# A nanobody against a DUF3304 domain-containing protein

The nanobody covered a surface where a helix, bearing leucines and tyrosines among polar side chains, lay beside a stretch of strand and its adjoining loops. This surface belonged to a DUF3304 domain-containing protein from Nitrospirota. All structures and binding effects described here were computed, not measured.

Target sequence: MGKKAAKLTTIIFLLCAVSSCSWAPSDEEAVNLVKSYYLYYYEGKEVEARVMIRGKYFKECECYPIEFQITMPGRESFKKVFYFFKNEYGAVDVSEFMPKEKGPF

Starting nanobody: QVQLAETGGGLVQPGGARTLSCAASESIFRMKIMGWYRQAPGKPRELVAEILLNDVPFYGDSLKGRFTISRDNAANTVNLQMNNLAPEDTALYYCNARTFRSGGSVSYWGQGTQVTVSS

Structure prediction before any mutation:
């Protein structure tokens, strides 16, 4: 798992050296960010997550929307969109809500 | 307020290794994300590594597998192992913790620890 993620990151970096690049998280990275999000924001809730639909870069939020199927123990699965964005230092983060487009929020 | 204290910086020869440690004033499991950033003179601060609550690490694009982030639960620290250091790794290294408080995202920063790689 780590080797594949590291290879993908390296390949993306090399390919992007010449032109505008996608920083979108891989499926594995996106799933792990969503699982960690539930651990933090939903009182340690452990979920399964599977990428269903990857959205294109949305300029208004400077983010990538990605739809997941979320499965919680003992409950039916449901679909939910999460928004992936970069902070000012280059770290990818995730939000349940579309980040502010511009301005203070 | 969370206080973060970095240790482990200093002078190191090219090819050398060093471990940075970040101690937190609260449990590291109360943080959404903890990590390390660096800033070289005249350059913007950039991501080095961060670690999620499920222990999944993320690394900055330029590190080429030389750095490893980990948690030390007994010490309540987040550690950065740096190997095969080169002059371009010279920077002030900052610990960062991100949490959610009072309706907003809050970032806490340490004061930084200097790593200098020179022959």
């Amino acid at each position: 798992m780590g080797k594949k993620a590291a290879k993908l990151t390296t390949i993306i970096f090399l390919l992007c050296a010449v032109s505008s690049c996608s920083w979108a998280p891989s499926d594995e990275e996106a799933v792990n960010l969503v699982k960690s999000y539930y651990l933090y924001y939903y009182e340690g809730k452990e979920v399964e997550a599977r990428v269903m639909i990857r959205g294109k870069y949305f300029k208004e939020c400077e983010c990538y929307p990605i739809e997941f199927q979320i499965t919680m123990p003992g409950r039916e699965s449901f679909k939910k969109v999460f928004y992936f964005f970069k902070n000012e230092y280059g770290a990818v983060d995730v939000s349940e809500f579309m980040p502010k487009e511009k301005g203070p929020f | 307020q969370v206080q973060l204290a970095e240790t482990g910086g200093g002078l190191v020869q090219p090819g050398g290794a060093r471990t940075l440690s970040c101690a937190a004033s609260e449990s590291i499991f109360r943080m959404k994300i903890m990590g390390w950033y660096r800033q070289a003179p005249g350059k913007p601060r950039e991501l080095v590594a961060e670690i999620l609550l499920n222990d999944v690490p993320f690394y900055g694009d330029s590190l080429k597998g030389r750095f490893t982030i980990s948690r030390d639960n007994a010490a309540n620290t987040v550690n950065l192992q740096m190997n095969n250091l080169a002059p371009e790794d010279t920077a002030l290294y900052y610990c960062n913790a991100r949490t959610f408080r009072s309706g907003g995202s809050v970032s806490y920063w340490g004061q930084g620890t200097q790593v200098t790689v020179s022959s």

Numbering is sequential along each chain rather than by an antibody scheme, and residues belong to the binder unless marked as the target's. At the start, CDR2 lay along the target helix from E29 to Y40, while K32 of CDR1 and F100 of CDR3 also met target Y40. Framework residues Y37, R45, L47 and W109 gathered around target Y89. Each design was made from the best so far, called the parent.

## The CDRs along the helix

Following I33V in CDR1 and L52D in CDR2, the nanobody was predicted to bind much more weakly. I33 had only grazed target D93, but L52 had rested against target N32, L33 and S36. The variant found no reliable pose. A carboxylate may have been costly to bury where the leucine had been, although the two replacements were not separated.

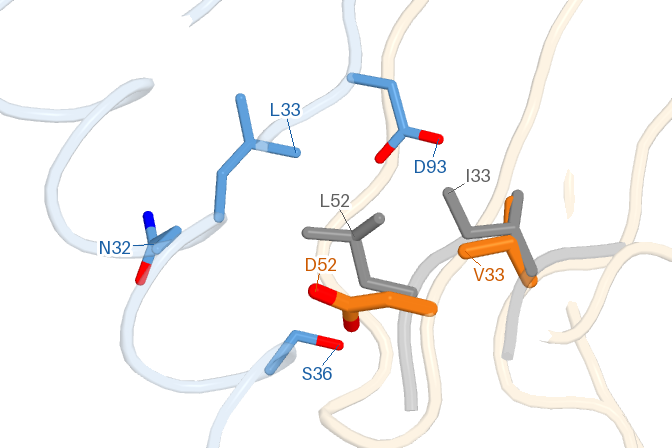
L52D and I33V on the parent's pose near target N32, L33, S36 and D93, with old side chains gray, new ones orange and target residues blue. Only one of the repeated predictions is pictured each time, with dashes for its possible hydrogen bonds; the description keeps to bonds found in a majority of the models.

The model indicated that F29S and K32L in CDR1, with F100R in CDR3, greatly weakened the interface. F29 had made no steady contact, whereas K32 had formed a salt bridge with target D93 and F100 had packed against target Y40 and Y41. Losing a charge pair and an aromatic ring together might explain why no convincing complex emerged.

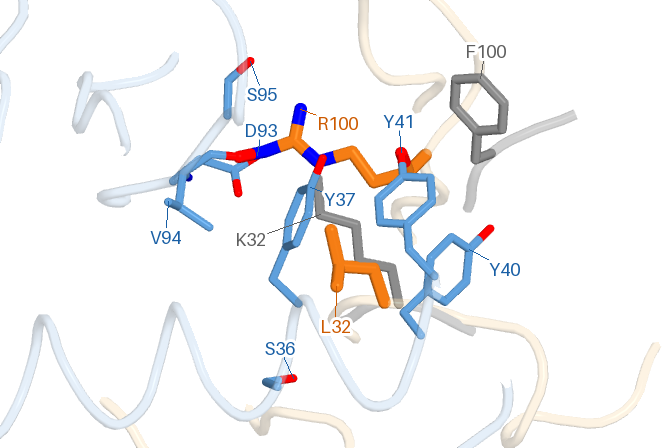
F100R and K32L, with target residues including Y40, Y41 and D93.

The variant with M31T in CDR1 and S102R in CDR3 was expected to gain a great deal of affinity, and it became the parent. Position 31 brushed target Y40 both before and after. S102 had lacked a steady partner, but R102 packed against target Y41, E96 and F97, made backbone hydrogen bonds with target S95 and E96, and formed a salt bridge with that glutamate. Its reach and positive charge offered the likeliest explanation, though M31T could have contributed. Elsewhere, L53 shifted from target S36 and Y40 to N32 and K35, and framework D61 paired with target K86.

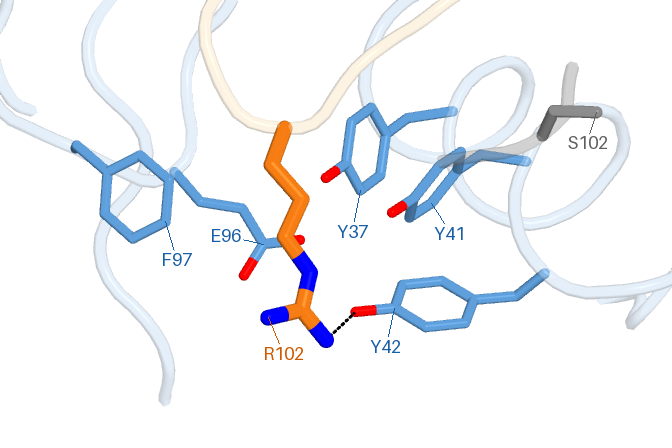
S102R near target Y41, E96 and F97, with the parent laid onto the new pose.

For the variant with L52T and the CDR3 replacement G103N, the predicted strength of binding shrank sharply. L52 had packed against target N32, whereas the shorter threonine only skimmed target L33 and S36. G103 had lightly touched target F85, V94, S95 and F97, and asparagine held none of these contacts. L53 also let go of target N32 and K35, suggesting that both loops fitted less well.

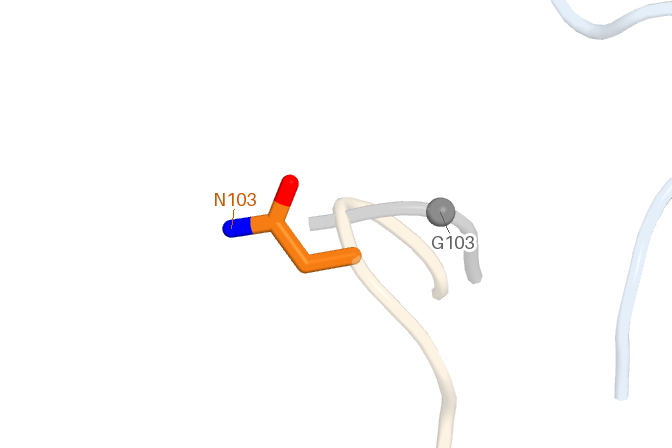
G103N with the parent laid onto the new pose and no target residue close enough to draw.

## CDR3 between helix and strand

Following R98N and F100R, both in CDR3, computed binding was far weaker. R98 had held the target strand through a hydrogen bond to the V92 backbone and a salt bridge with D93. F100 had sat among target S36, Y37, Y40 and V94. The variant could not be placed reliably, plausibly because one replacement removed a matched charge while the other put a charge into a largely nonpolar site.

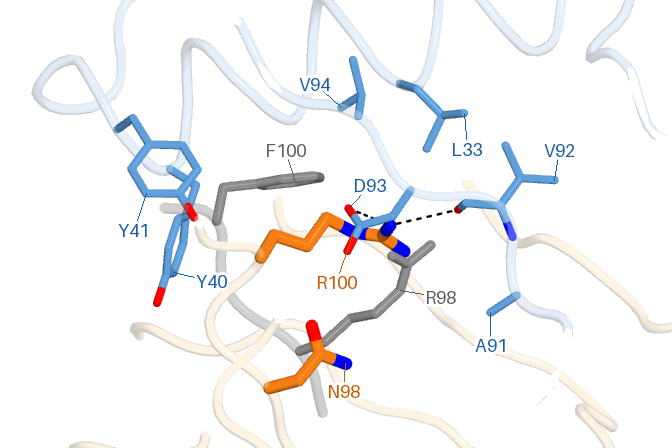
F100R and R98N, with target residues including Y40, V92, D93 and V94.

In the model, V56P in CDR2 together with G103L severely weakened the interface. V56 had made only glancing contact with target N32, as had G103 with the target strand and F97. Such light contacts did not explain the lack of a dependable pose. Adding proline and removing glycine both restrict the backbone, so loop shape may have suffered.

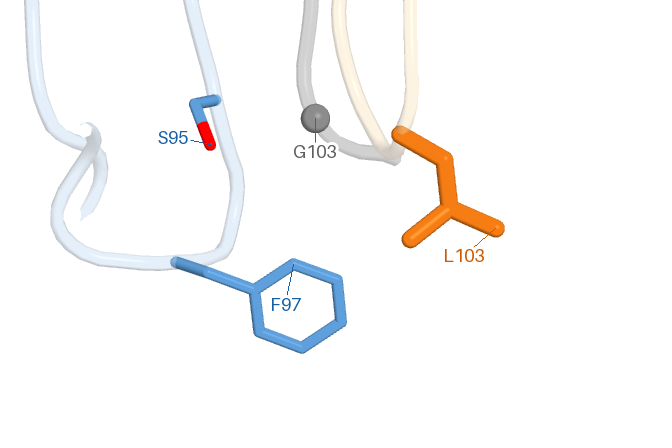
G103L laid onto the parent's pose beside target S95 and F97.

The CDR3 variant F100I, R101V and R102K was expected to keep roughly the parent's affinity, and it was not carried forward. I100 retained target Y37 and V94 and added L33, while V101 took up packing against target Y40. K102 preserved the arginine's packing and backbone hydrogen bonds, though not its salt bridge with target E96. The loop apparently tolerated new side chains that covered much the same surface.

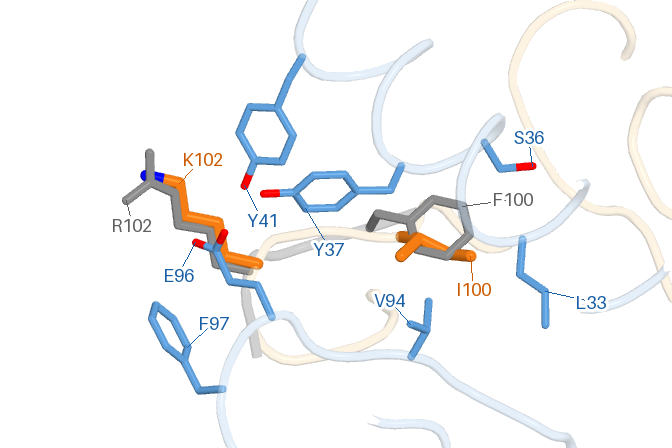
R102K and F100I, with target residues including Y37, Y41, V94 and E96.

For the variant with K32F, the CDR2 replacement F58L and F100P, the modelled strength of binding grew, and this design became the parent. K32 had by then only brushed target Y40, and F32 had no steady partner. L58 kept contact with target E29 and exchanged target V92 for L33. P100 covered less surface than phenylalanine, but lay against target Y40 and made a backbone hydrogen bond to target Y41. L52 and L53 also regained target S36. Proline may have favored a useful CDR3 shape, but no single replacement could be credited.

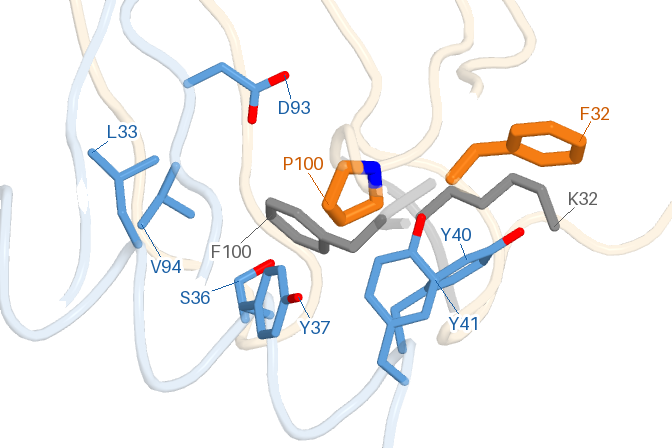
F100P and K32F, with target residues including S36, Y40, Y41 and D93.

Following L58R and R101V, the nanobody was predicted to bind about as strongly as before, and the parent stayed. R58 gained a salt bridge with target E29 and a hydrogen bond to the backbone of target W23. V101 packed against target Y40, giving up the arginine's contacts with target F85, D93 and F105, while R102 lost its salt bridge with target E96. The gains and losses may have cancelled.

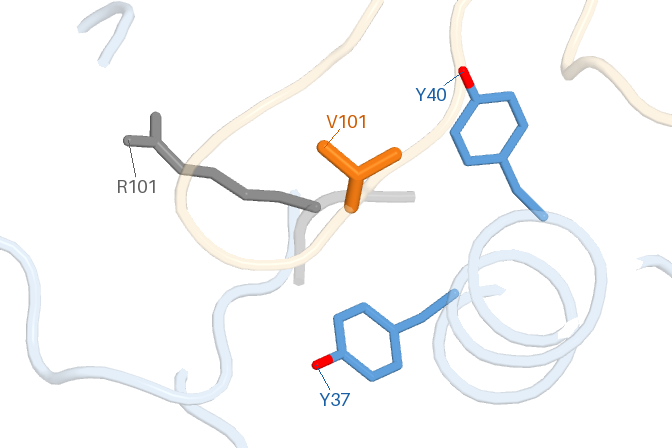
R101V beside target Y37 and Y40, with the parent laid onto the new pose.

## CDR2 and the helix face

The model indicated that E50A and L52I in CDR2, with G104F in CDR3, weakened the interface greatly. E50 had grazed target A91 and V92, G104 had grazed target Y41, and L52 had packed against target N32, L33 and S36. No trustworthy pose remained. Isoleucine is as hydrophobic as leucine but branches nearer the backbone, so its shape, or the new bulk at 104, might have been hard to accommodate.

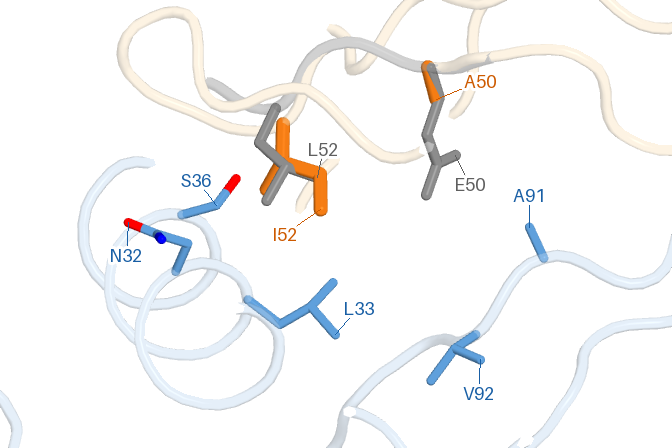
L52I and E50A on the parent's pose, near target N32, L33, S36, A91 and V92.

The L52S and R102Y variant was expected to lose much of its affinity. It adopted no well-defined pose, leaving only the parent's contacts as a guide. Serine was probably too small to fill the leucine's place on the helix. Tyrosine might still have packed against target Y41 and F97, but lacked the charge that had paired R102 with target E96.

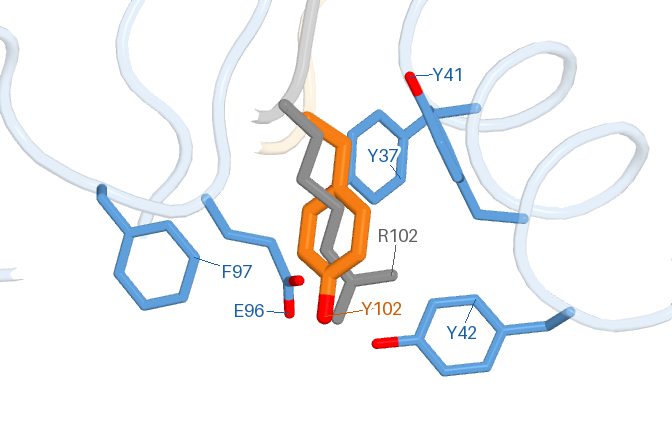
R102Y, with target Y37, Y41, Y42, E96 and F97.

For the CDR2 variant L52F, N54Y and L58W, the computed strength of binding fell steeply. F52 reached target E29 but left S36, Y54 packed against target N32 and K35, and W58 met target P25, E29 and V92. Meanwhile L53 lost its hydrogen bond to target S36, and both L53 and P100 lost their packing against target Y40. The three large rings seemed to make their contacts at the expense of the fit farther along the helix.

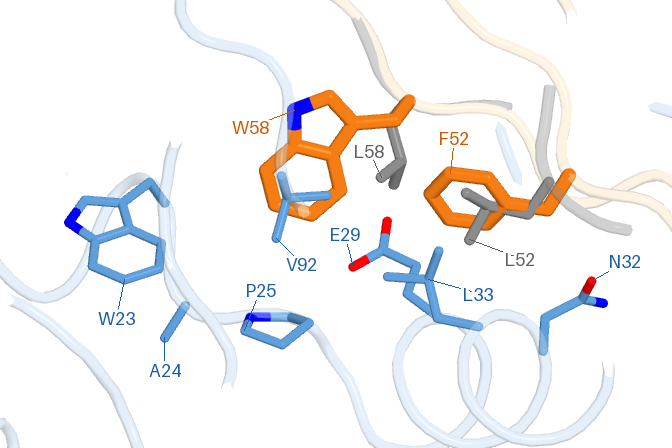
L52F and L58W near target P25, E29, N32 and L33, with the parent laid onto the new pose.

Following L52N and G103L, predicted binding was much weaker. Asparagine put a polar amide where leucine had met target N32, L33 and S36, and the new leucine replaced a glycine that had just touched target F105. Without a reliable pose, poorer helix packing could not be distinguished from strain in CDR3.

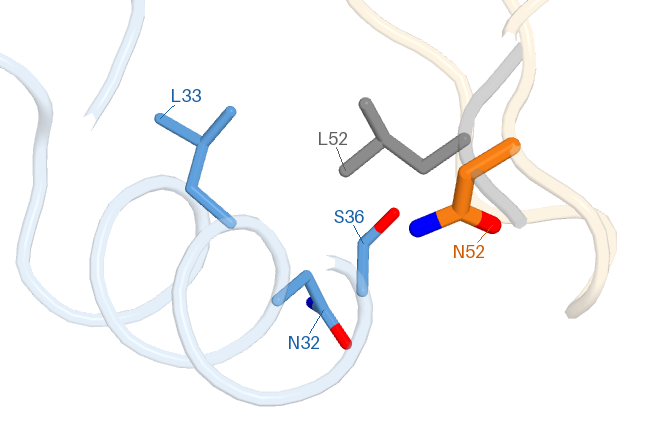
L52N laid onto the parent's pose beside target N32, L33 and S36.

According to the model, T31D, E50D and L53S weakened the interface. Positions 31 and 50 made only light contacts before and after. The clearer change was at 53 in CDR2, where serine still hydrogen-bonded to target S36 but lost the leucine's packing against target S36, L39 and Y40. A hydrogen bond apparently did not make up for that nonpolar cover, though the aspartates may also have mattered.

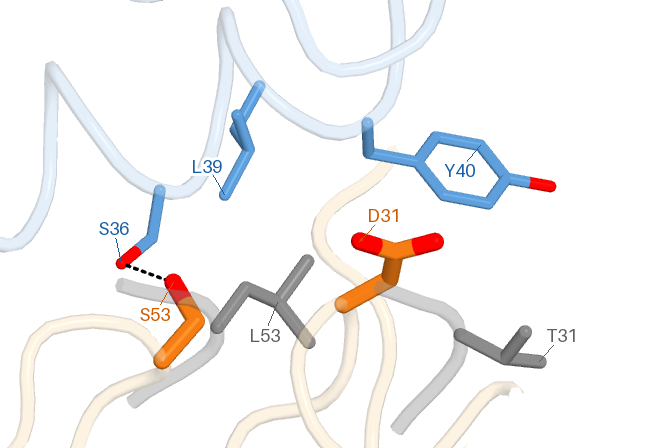
L53S and T31D, with target S36, L39 and Y40.

## The loops around target S36 and Y40

The P100L and R101V variant was predicted to lose affinity by a wide margin. L100 packed against target L33, S36, Y37 and V94 instead of the proline's partners, target Y40 and Y41. V101 scarcely reached the target, and the arginine's backbone hydrogen bond to target D93 was gone. Since this parent had tolerated R101V alongside L58R, suspicion fell on P100L or on the pairing, despite the leucine's broader contacts.

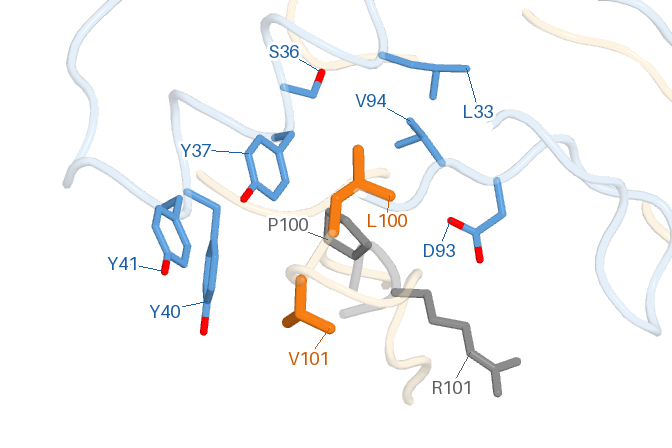
P100L and R101V, with target residues including Y37, Y40, D93 and V94.

For the E50T and L52S variant, the modelled strength of binding dropped heavily. E50 had been at the fringe of target A91 and V92, whereas L52 had sat directly on the helix. No clear pose was found, and the loss of leucine packing was a plausible cause.

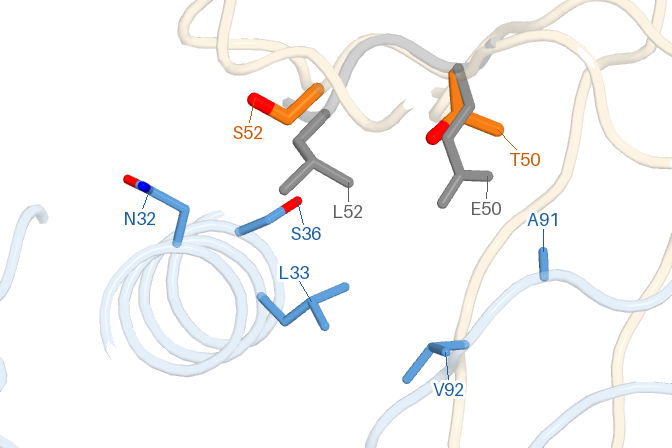
L52S and E50T on the parent's pose, near target N32, L33, S36, A91 and V92.

Following R30I in CDR1 and L52P, the nanobody was expected to bind far more weakly. R30 had only skimmed target Y40 and G44. Proline at 52 removed the side chain that had reached target N32, L33 and S36, and may also have distorted CDR2, but the complex was too uncertain to show this.

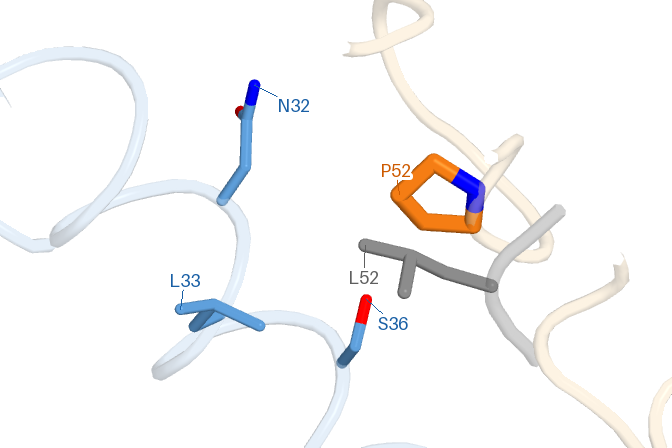
L52P, with target N32, L33 and S36.

The model indicated that F29R in CDR1 and D55G in CDR2 strengthened the interface, and both were carried forward. Neither position touched the target steadily before or after, so their contacts did not explain the gain. Elsewhere, R102 regained a hydrogen bond between its backbone and that of target E96, while L58 left target E29. An indirect effect on loop shape or overall charge was possible.

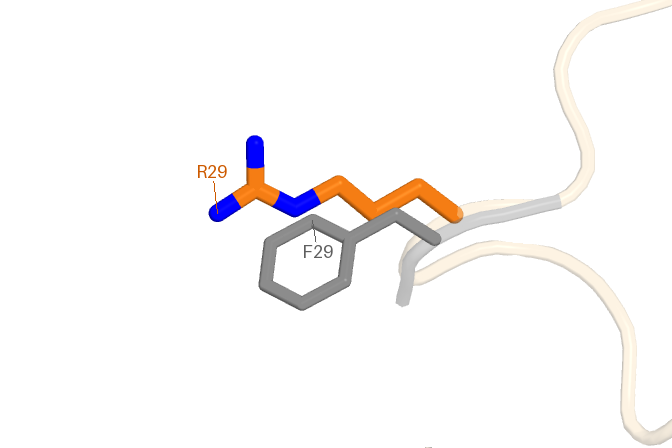
F29R, with no target residue close enough to draw.

The V56Q and P100V variant was expected to lose affinity, and the parent was kept. Position 56 moved from target N32 to E28, and position 100 from target Y40 to S36 and Y37. L52 lost its packing against target L33 and S36, and L53 its hydrogen bond to target S36, suggesting that the pair had loosened CDR2 from the helix.

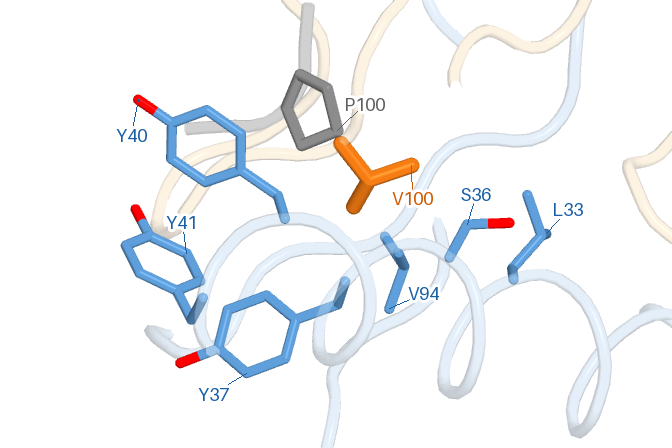
P100V, with target residues including S36, Y37 and Y40.

## The whole interface

The best design carried F29R, M31T, K32F, D55G, F58L, F100P and S102R. It had a confidently modelled interface and was predicted to bind far more strongly than the starting nanobody.

Final sequence: QVQLAETGGGLVQPGGARTLSCAASESIRRTFIMGWYRQAPGKPRELVAEILLNGVPLYGDSLKGRFTISRDNAANTVNLQMNNLAPEDTALYYCNARTPRRGGSVSYWGQGTQVTVSS

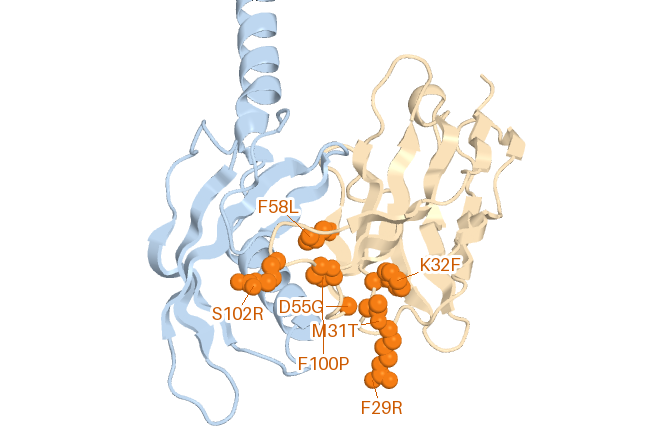
The final complex, with the target pale blue, the binder pale orange and side chains that differ from the start as orange spheres.

On the target helix, the predictions favored medium-sized aliphatic side chains: L52 against target N32, L33 and S36, and L53 against target S36, L39 and Y40, supported by V56 and L58. Every design that replaced L52 fared far worse, whether the newcomer was polar, charged or hydrophobic, although each also carried another replacement.

Along the target strand and its loop, they favored arginine at 98 facing target D93, and a long, positive side chain at 102 reaching target Y41, E96 and F97. Proline suited position 100 in the final loop, and isoleucine was tolerated in an earlier one. Framework Y37, R45, L47 and W109 remained around target Y89 but were never varied.

The predictions disfavored combinations that put arginine at 100, replaced the glycines at 103 or 104, shortened L53 or crowded CDR2 with aromatic rings.